Nanobody mutations against a Bacteroidota molybdopterin synthase sulfur carrier subunit

The surface covered by this nanobody took in several neighboring strands, the start of a short helix with the loop leading into it, and the target's C-terminal tail. It was a mix of hydrophobic side chains, exposed backbone and charged groups. The target was the sulfur carrier subunit of molybdopterin synthase from Bacteroidota, possibly just one domain of it. All structures and binding outcomes here came from computation, and none from experiment.

Target sequence: MIIKVLLFGVLAEKAGKEELKIENISSLDELNKHINDKYPSFKNIQFRFSVNRILISGNKKLKEGDEVAMLPPFAGG

Starting nanobody (VHH, 119 residues): EVQLVESGGGLVQPGGSLRLSCAASGRSISTFPVGWFRQAPGQEREFVALIFSLIGVADYSDSAKGRFTISRDNAKNTVYLQMNSLKPEDTGVYFCAAQSRSRVSDVYWGQGTQVTVSS

The two are predicted to dock like this:
Amino acid sequence: MIIKVLLFGVLAEKAGKEELKIENISSLDELNKHINDKYPSFKNIQFRFSVNRILISGNKKLKEGDEVAMLPPFAGG
Amino acid sequence: EVQLVESGGGLVQPGGSLRLSCAASGRSISTFPVGWFRQAPGQEREFVALIFSLIGVADYSDSAKGRFTISRDNAKNTVYLQMNSLKPEDTGVYFCAAQSRSRVSDVYWGQGTQVTVSS
């Protein structure tokens, strides 16, 4: 199962890219754990998840082809 | 480089509505996260609403949530802020800003539009 993850703002800056493709993840909690392990520089950055363009406040099951975005606040403000 | 021009401000009674426009030139508005901020006299500029590039997801301050709606019209290269149920505490200068998706130091501000909510 492959999940597309869009990066914005400081997250895209730190990763050096605007998109990730991540395998074998079936929930936002699993994705968050993977991100924390792979991108430790993200741990001090506030952001929210969206799934298929809907903001999500908690855990959510993911399916093949889902679009996840990691959405930090507008910088400077 | 992008240039932003706000319009649609004015004097309105409490409970009224206004729609602000942020017209962009130079580059397509769809390539930027775009935000609205406001500043009352003697106060710091505060976040009101944000719409993310590409995906069009919107986020709002607590004071705006439920009353204000941000939207984008790519054909007109314009971002809107629909403000309903306006209160005197919404009075201030409203600014739009566009930020590069991946270079957070690149921020472009408009000059602002005055919104006054009073009887």

Numbering runs sequentially along each chain, with no antibody scheme applied. Every mutation was in the nanobody, and each trial was built on and compared with the working design, meaning the best one up to that point.

In the starting model, the nanobody's Phe37, Leu50, Ala97 and Gln99 surrounded Phe74 in the target's tail. CDR2 lay across the target's Phe8, Arg53, Leu55 and Leu71, and its Asp59 formed a salt bridge with the target's Arg48. CDR3 ran along the target's Leu7 to Glu13 stretch and reached Glu18.

Trial 1. L54Y+R103Y sent computed binding down. Leu54 in CDR2 had only grazed the target's Arg53, and Arg103 in CDR3 had only grazed its Glu13. The variant could not be placed reliably on the target, so the tyrosines had no contacts to interpret. Such faint starting contacts did not explain the loss, and the pair was dropped.

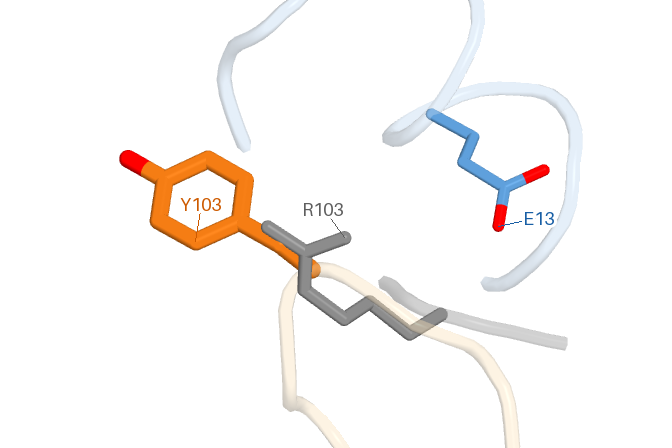
R103Y near the target's Glu13, with the variant laid onto the earlier pose, the old side chain in gray, the new one in orange and the target in blue. Dashes in these pictures mark polar contacts in a single prediction; the description keeps to bonds found in a majority of the models.

Trial 2. Q99M+R101Y, both in CDR3, was computed to be strongly unfavorable. Gln99 had rested against the target's Phe74 and Ala75 and hydrogen-bonded to the Ala75 backbone. Arg101 had lain against the target's Phe8, formed a salt bridge with Glu18, and hydrogen-bonded to the backbone at Leu7, Gly9 and Glu18. No dependable pose emerged for the variant. Methionine lacks the amide and tyrosine lacks the charge, so lost polar contacts were a plausible cause, though the two mutations could not be separated here.

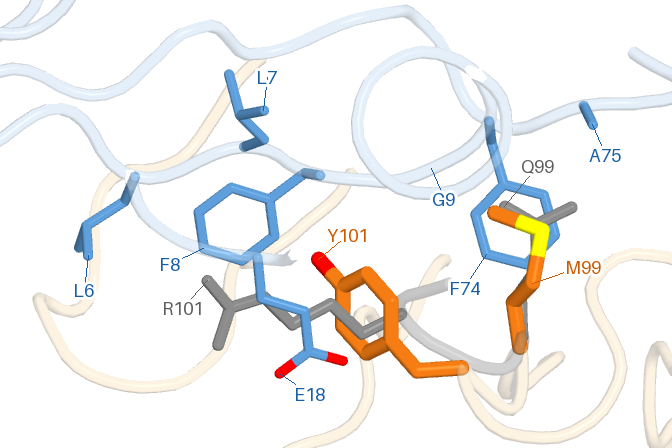
Q99M+R101Y overlaid on the earlier pose, with the target's Leu7, Phe8, Gly9, Glu18, Phe74 and Ala75.

Trial 3. With V57T+S102H, computed binding fell sharply. Val57 in CDR2 had sat against the target's Arg53, Leu55 and Leu71, while Ser102 in CDR3 had hydrogen-bonded to its Glu18. The variant's placement was uncertain. Threonine may have put a hydroxyl in a greasy spot, or histidine may have been too large for the serine's place. The starting sequence remained the working design.

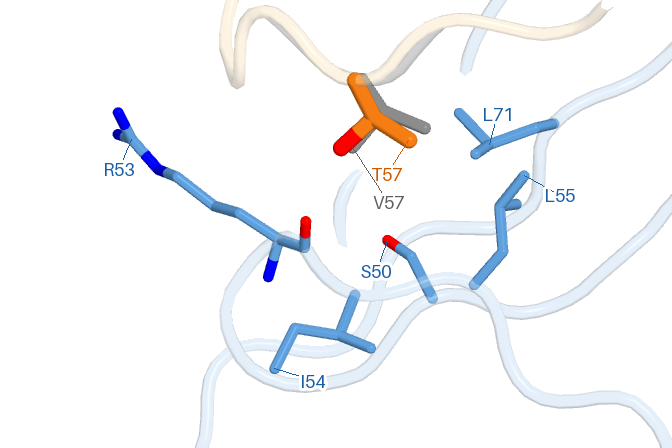
V57T overlaid on the earlier pose, beside the target's Arg53, Leu55 and Leu71.

Trial 4. Q99E+D106E raised computed binding by a large margin. Glu99 in CDR3 kept the glutamine's contacts with the target's Phe74 and Ala75, including the backbone hydrogen bond, and added a bond to the Gly76 backbone. A carboxylate can accept hydrogen bonds on both oxygens, which would suit consecutive backbone NH groups in a flexible tail. Position 106, also in CDR3, made no lasting target contact before or after. Elsewhere, the nanobody's Leu54 reached the target's Phe8 and its Ser102 reached Ala12, while its Ile55 left Leu71. The contacts pointed toward Glu99, but neither mutation was tested alone. Both entered the working design.

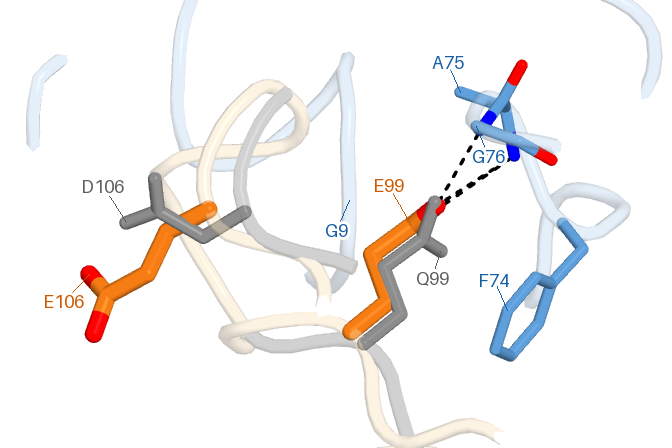
Q99E+D106E, with the target's Gly9, Phe74, Ala75 and Gly76.

Trial 5. Computed binding dropped steeply with S102P+R103Q. In CDR3, Ser102 had touched the target's Ala12 and hydrogen-bonded to Glu18, whereas Arg103 had merely brushed Glu13. The model gave no trustworthy arrangement for the variant. Proline has neither a hydroxyl nor a backbone NH and restricts loop shape, which made it the likelier culprit.

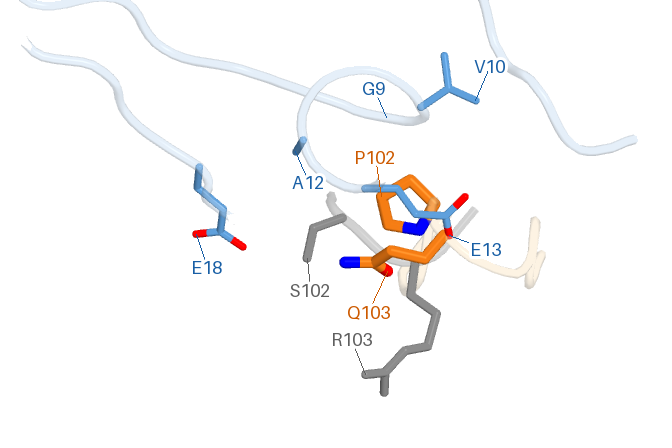
S102P+R103Q overlaid on the earlier pose, near the target's Ala12, Glu13 and Glu18.

Trial 6. I55E was computed to be very unfavorable. Ile55 in CDR2 had leaned on the target's Arg53. Glutamate might have been expected to pair with that arginine, but only a backbone hydrogen bond appeared, and the whole pose moved. The nanobody's Phe52 traded the target's Phe8 for Leu55, and its Leu54 picked up Arg53. In CDR3, Glu99 lost its bond to the target's Gly76 and Arg101 lost its bond to Leu7. The position seemed to need a nonpolar side chain despite the positive charge next door.

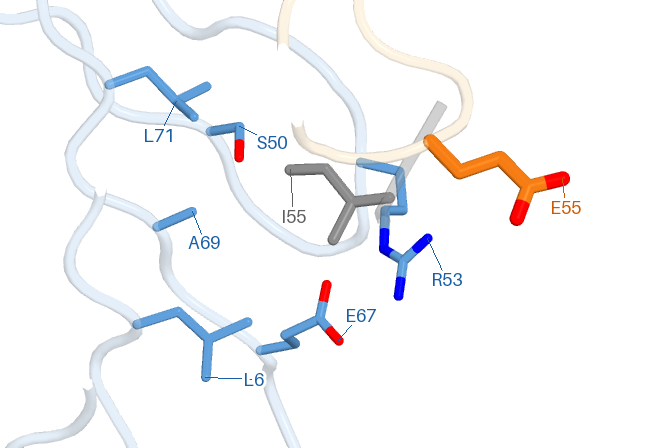
I55E among the target's Leu6, Arg53, Glu67, Ala69 and Leu71.

Trial 7. L54P+V57K, both in CDR2, took computed binding far down. Leu54 had been touching the target's Phe8, and Val57 its Arg53, Leu55 and Leu71. No reliable complex was predicted. Proline could have distorted the loop, and lysine would have brought a positive charge to a leucine patch bordered by arginine. Either could have accounted for the result.

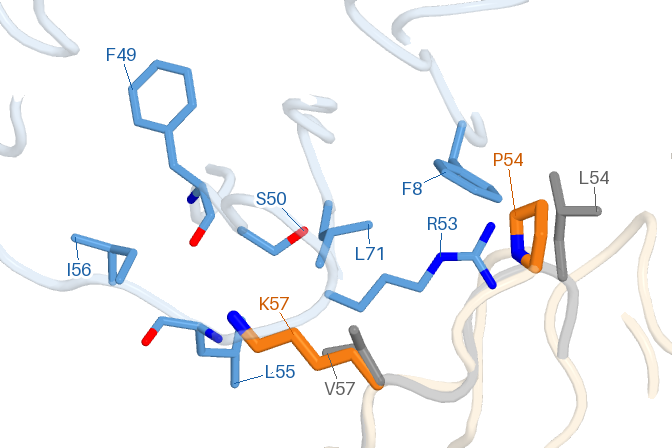
L54P+V57K overlaid on the earlier pose, with the target's Phe8, Arg53, Leu55 and Leu71.

Trial 8. R101Y, this time alone, was computed to be heavily unfavorable. The arginine's salt bridge to the target's Glu18 and its backbone hydrogen bonds disappeared, and the tyrosine lay against the target's Gly9 and Val10 in a shifted pose. The nanobody's Ser102 also lost the target's Ala12 and its bond to Glu18, and Glu99 lost its bond to Gly76. Arginine's long, positive, hydrogen-bond-donating side chain appeared to hold CDR3 in register. This mutation may have been enough to explain trial 2.

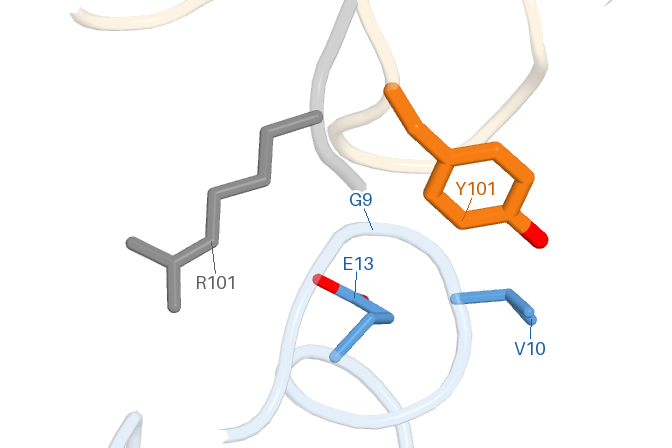
R101Y near the target's Gly9, Val10 and Glu13, with the old binder laid onto the new pose.

Trial 9. L54F produced a large fall in computed binding. Leu54 in CDR2 had rested on the target's Phe8, where a second ring might have stacked, but the variant had no well-defined pose. Tyrosine and proline at this position had also appeared in unfavorable pairs. One reading was that the loop needed leucine's flexible aliphatic shape, although the contacts could not confirm it.

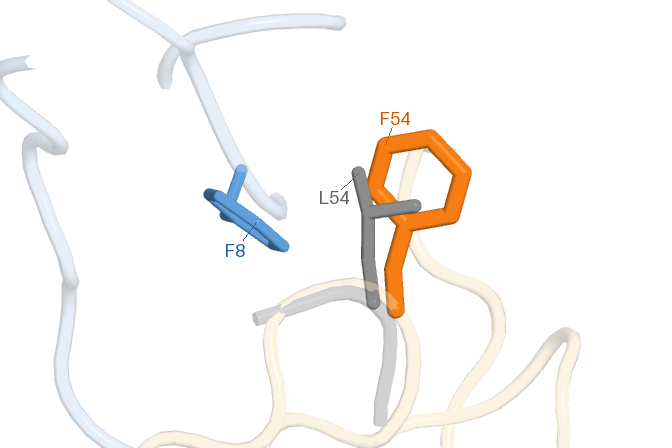
L54F beside the target's Phe8.

Trial 10. G56D+V107K left computed binding about where it was. Position 56 in CDR2 stayed clear of the target. Val107 in CDR3 had made no stable contact either, but Lys107 hydrogen-bonded to the target's Gly76 backbone. Meanwhile the nanobody's Glu99 lost its own bond to Gly76, its Leu54 left Phe8, and its Ser102 left Ala12. The gain and losses may have canceled, and the working design stayed as it was.

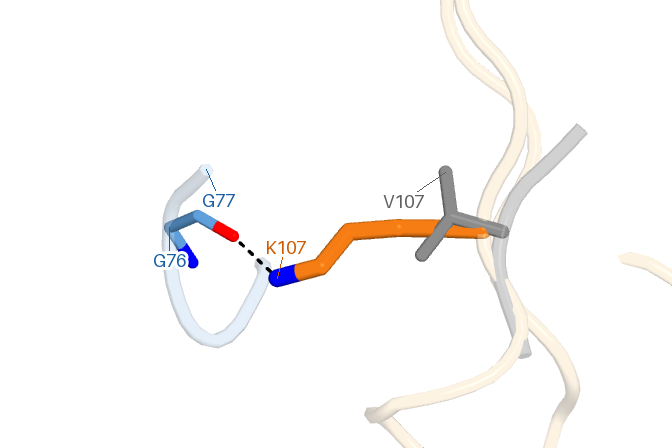
V107K next to the target's Gly76 and Gly77.

Trial 11. Computed binding went up with S28T+S53L. Neither position 28 in CDR1 nor position 53 in CDR2 made sustained contact with the target before or after, so the contacts offered no explanation. An indirect effect on loop shape was possible. Both mutations were carried forward.

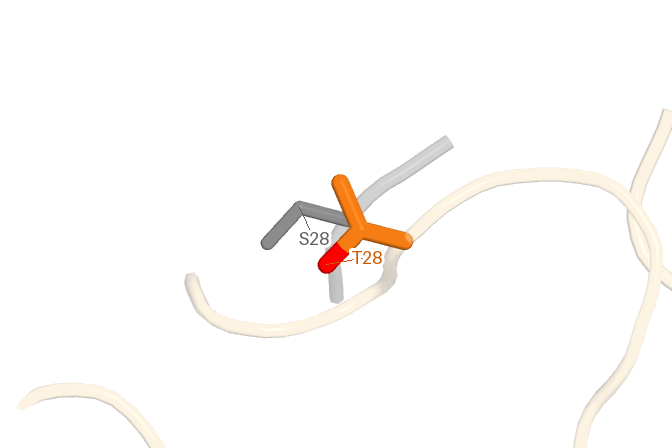
S28T, with no target residue close enough to be drawn.

Trial 12. E99L cut computed binding severely. Leucine kept the CDR3 contact with the target's Phe74 but could not make glutamate's hydrogen bonds to the Ala75 and Gly76 backbone. The nanobody's Ile55 exchanged the target's Phe8 for Leu71, its Val104 exchanged side-on contact with Ala75 for Glu13, and its Asp59 left the target's Leu55. Covering the ring was apparently not enough, and position 99 seemed to need a polar tip to hold the tail.

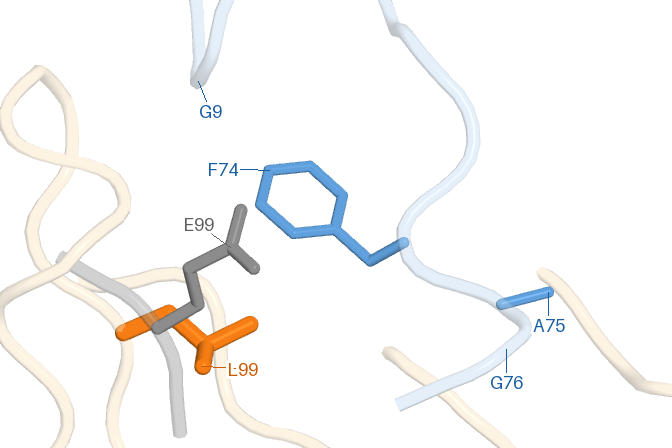
E99L with the target's Gly9, Phe74, Ala75 and Gly76.

Trial 13. R103Q was computed to be roughly neutral and was not kept. Glutamine skimmed the target's Glu13 just as arginine had, so the positive charge at this CDR3 position seemed to contribute little. That strengthened the case against S102P in trial 5, though the working design had changed a little since then.

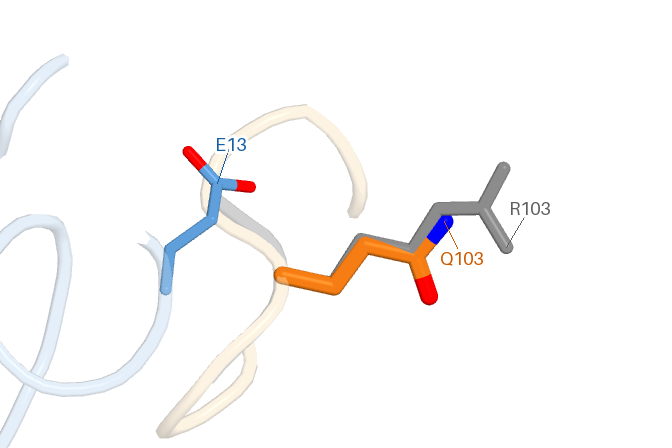
R103Q near the target's Glu13.

Trial 14. For V57Q+S102Y, computed binding went down a long way. The pair replaced the CDR2 valine that touched the target's Arg53, Leu55 and Leu71, along with the CDR3 serine that sat by its Ala12 and Glu18. No credible pose was found. As in trial 3, added polarity at 57 came together with added bulk at 102, so their effects remained entangled.

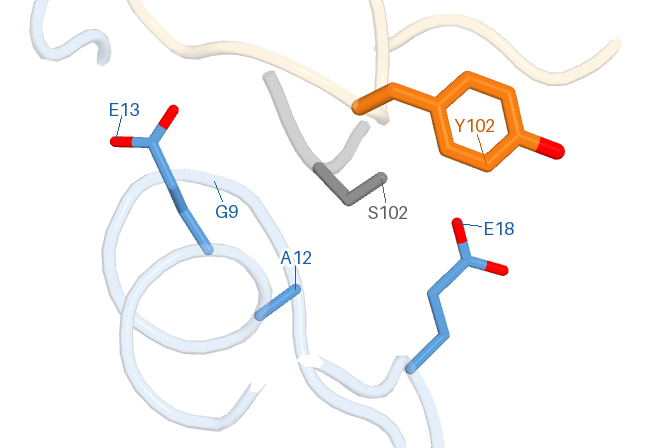
S102Y overlaid on the earlier pose, with the target's Gly9, Ala12, Glu13 and Glu18.

Trial 15. I55V+S102T was computed to be markedly unfavorable. In CDR2, Ile55 had spanned the target's Phe8 and Arg53, but the shorter valine reached only Phe8. In CDR3, Thr102 lost the serine's contact with the target's Ala12 and its hydrogen bond to Glu18, and only brushed Glu13. Threonine still has a hydroxyl, so the fit at 102 may have depended on small size as well. Both conservative swaps shed contacts, and neither could be singled out.

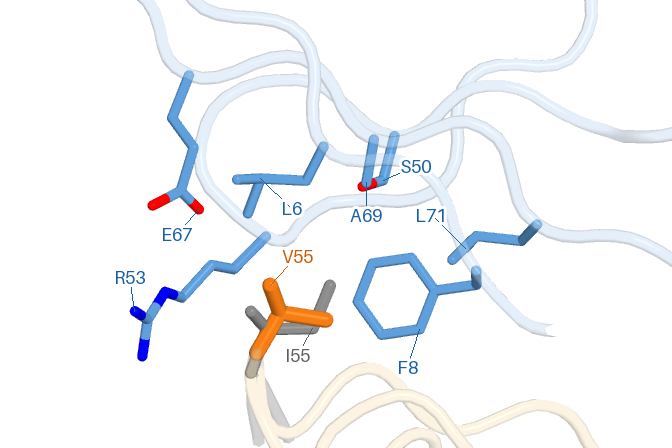
I55V with the target's Leu6, Phe8, Arg53 and Leu71.

Trial 16. G35W made no real difference to computed binding. Gly35 in CDR1 had hardly met the target's Phe74, whereas tryptophan pressed against it. The nanobody's Val107 also gained contact with Phe74, its Glu99 with Ala75, and its Val104 made a backbone hydrogen bond with Gly77. However, its Pro33 and Leu50 both lost Phe74. The large ring seemed to substitute for existing packing, and it was not adopted.

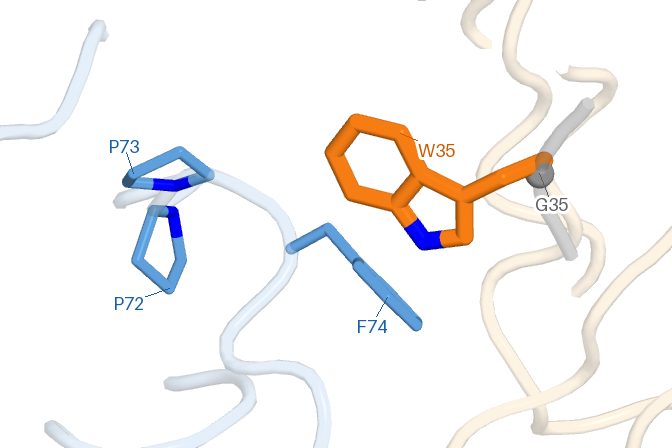
G35W beside the target's Pro72, Pro73 and Phe74.

Trial 17. V57I+A98V brought computed binding down substantially. Ile57 in CDR2 touched the same target residues as valine had (Arg53, Leu55 and Leu71), and position 98 in CDR3 stayed at the fringe of Phe74. The nanobody's Glu99 gained contact with the target's Ala75 but lost its bond to Gly76, its Trp109 reached Gly76, and its Asp59 left the target's Leu55. Extra bulk at either site may have nudged the neighbors, but these modest changes did not fully explain the size of the drop.

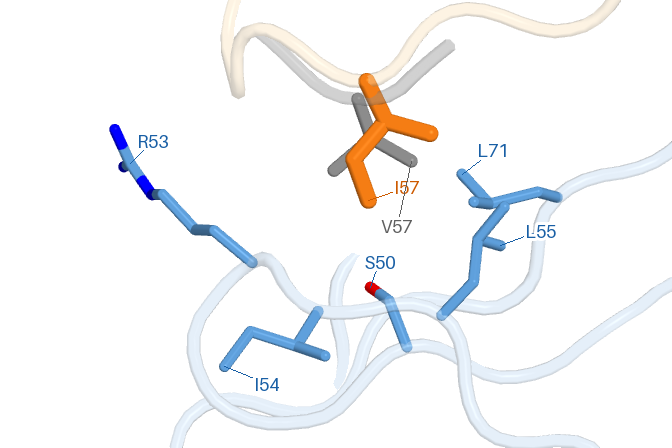
V57I against the target's Arg53, Leu55 and Leu71.

Trial 18. L50I was computed to be favorable. Both isomers at this CDR2 position lay against the target's Phe74, and the contacts showed no change that explained the gain. Isoleucine branches closer to the backbone, which may have suited the local strand or the ring's shape better. It joined the working design.

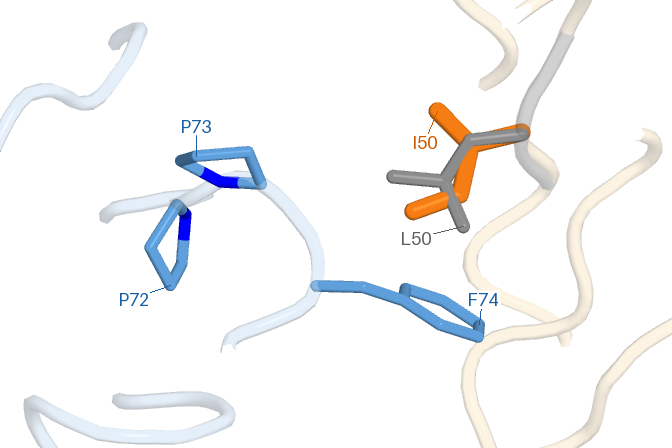
L50I with the target's Pro72, Pro73 and Phe74.

Trial 19. P33T moved computed binding up. Pro33 in CDR1 had sat against the target's Phe74, while threonine only lightly touched Phe8 and Phe74. The new contacts arose elsewhere, with the nanobody's Phe52 reaching the target's Pro72 and its Val107 reaching Phe74 and Gly76. Removing the rigid proline may have let neighboring loops settle around the tail. The mutation was kept.

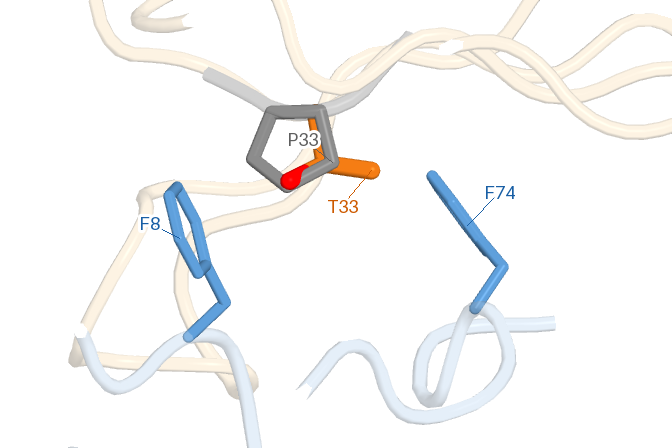
P33T near the target's Phe8 and Phe74.

That working design was the best overall, carrying S28T+P33T+L50I+S53L+Q99E+D106E. Its computed binding was far above that of the start, and its interface was predicted with confidence.

Final sequence: EVQLVESGGGLVQPGGSLRLSCAASGRTISTFTVGWFRQAPGQEREFVAIIFLLIGVADYSDSAKGRFTISRDNAKNTVYLQMNSLKPEDTGVYFCAAESRSRVSEVYWGQGTQVTVSS

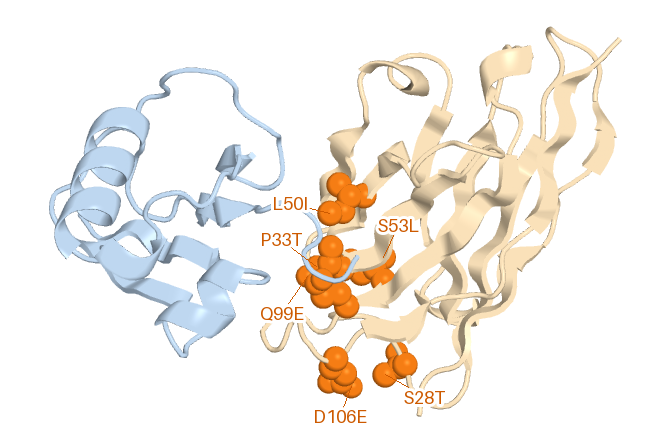
The whole final complex, with the target in pale blue, the nanobody in pale orange and the side chains that differ from the start as orange spheres.

Taken together, the predictions favored a nonpolar enclosure for the target's Phe74, built from the nanobody's Phe37, Ile50, Ala97 and Val107. Next to it they favored a hydrogen-bond acceptor at position 99, with glutamate holding the target's Ala75 and Gly76 backbone. At the target's Glu18 and the Leu7 to Gly9 backbone, they favored Arg101 with a small Ser102 alongside, while the nanobody's Val104 covered Gly9, Val10 and Ala75. Across the target's Phe8, Arg53, Leu55 and Leu71, they favored the nanobody's Phe52 and the aliphatic Leu54, Ile55 and Val57. Its Asp59 paired with the target's Arg48, though that position was never varied.

The clearest things to avoid, each computed to be unfavorable alone, were phenylalanine at nanobody position 54, glutamate at 55, leucine at 99 and tyrosine at 101. Every variant that changed Val57 or Ser102 also lowered computed binding, but always with a second mutation present. The changes at 35, 56, 103 and 107 were tolerated without predicted benefit. For this target, the predictions favored preserving the polar anchors in CDR3 and the hydrophobic face of CDR2, and refining the fit with modest changes around Phe74.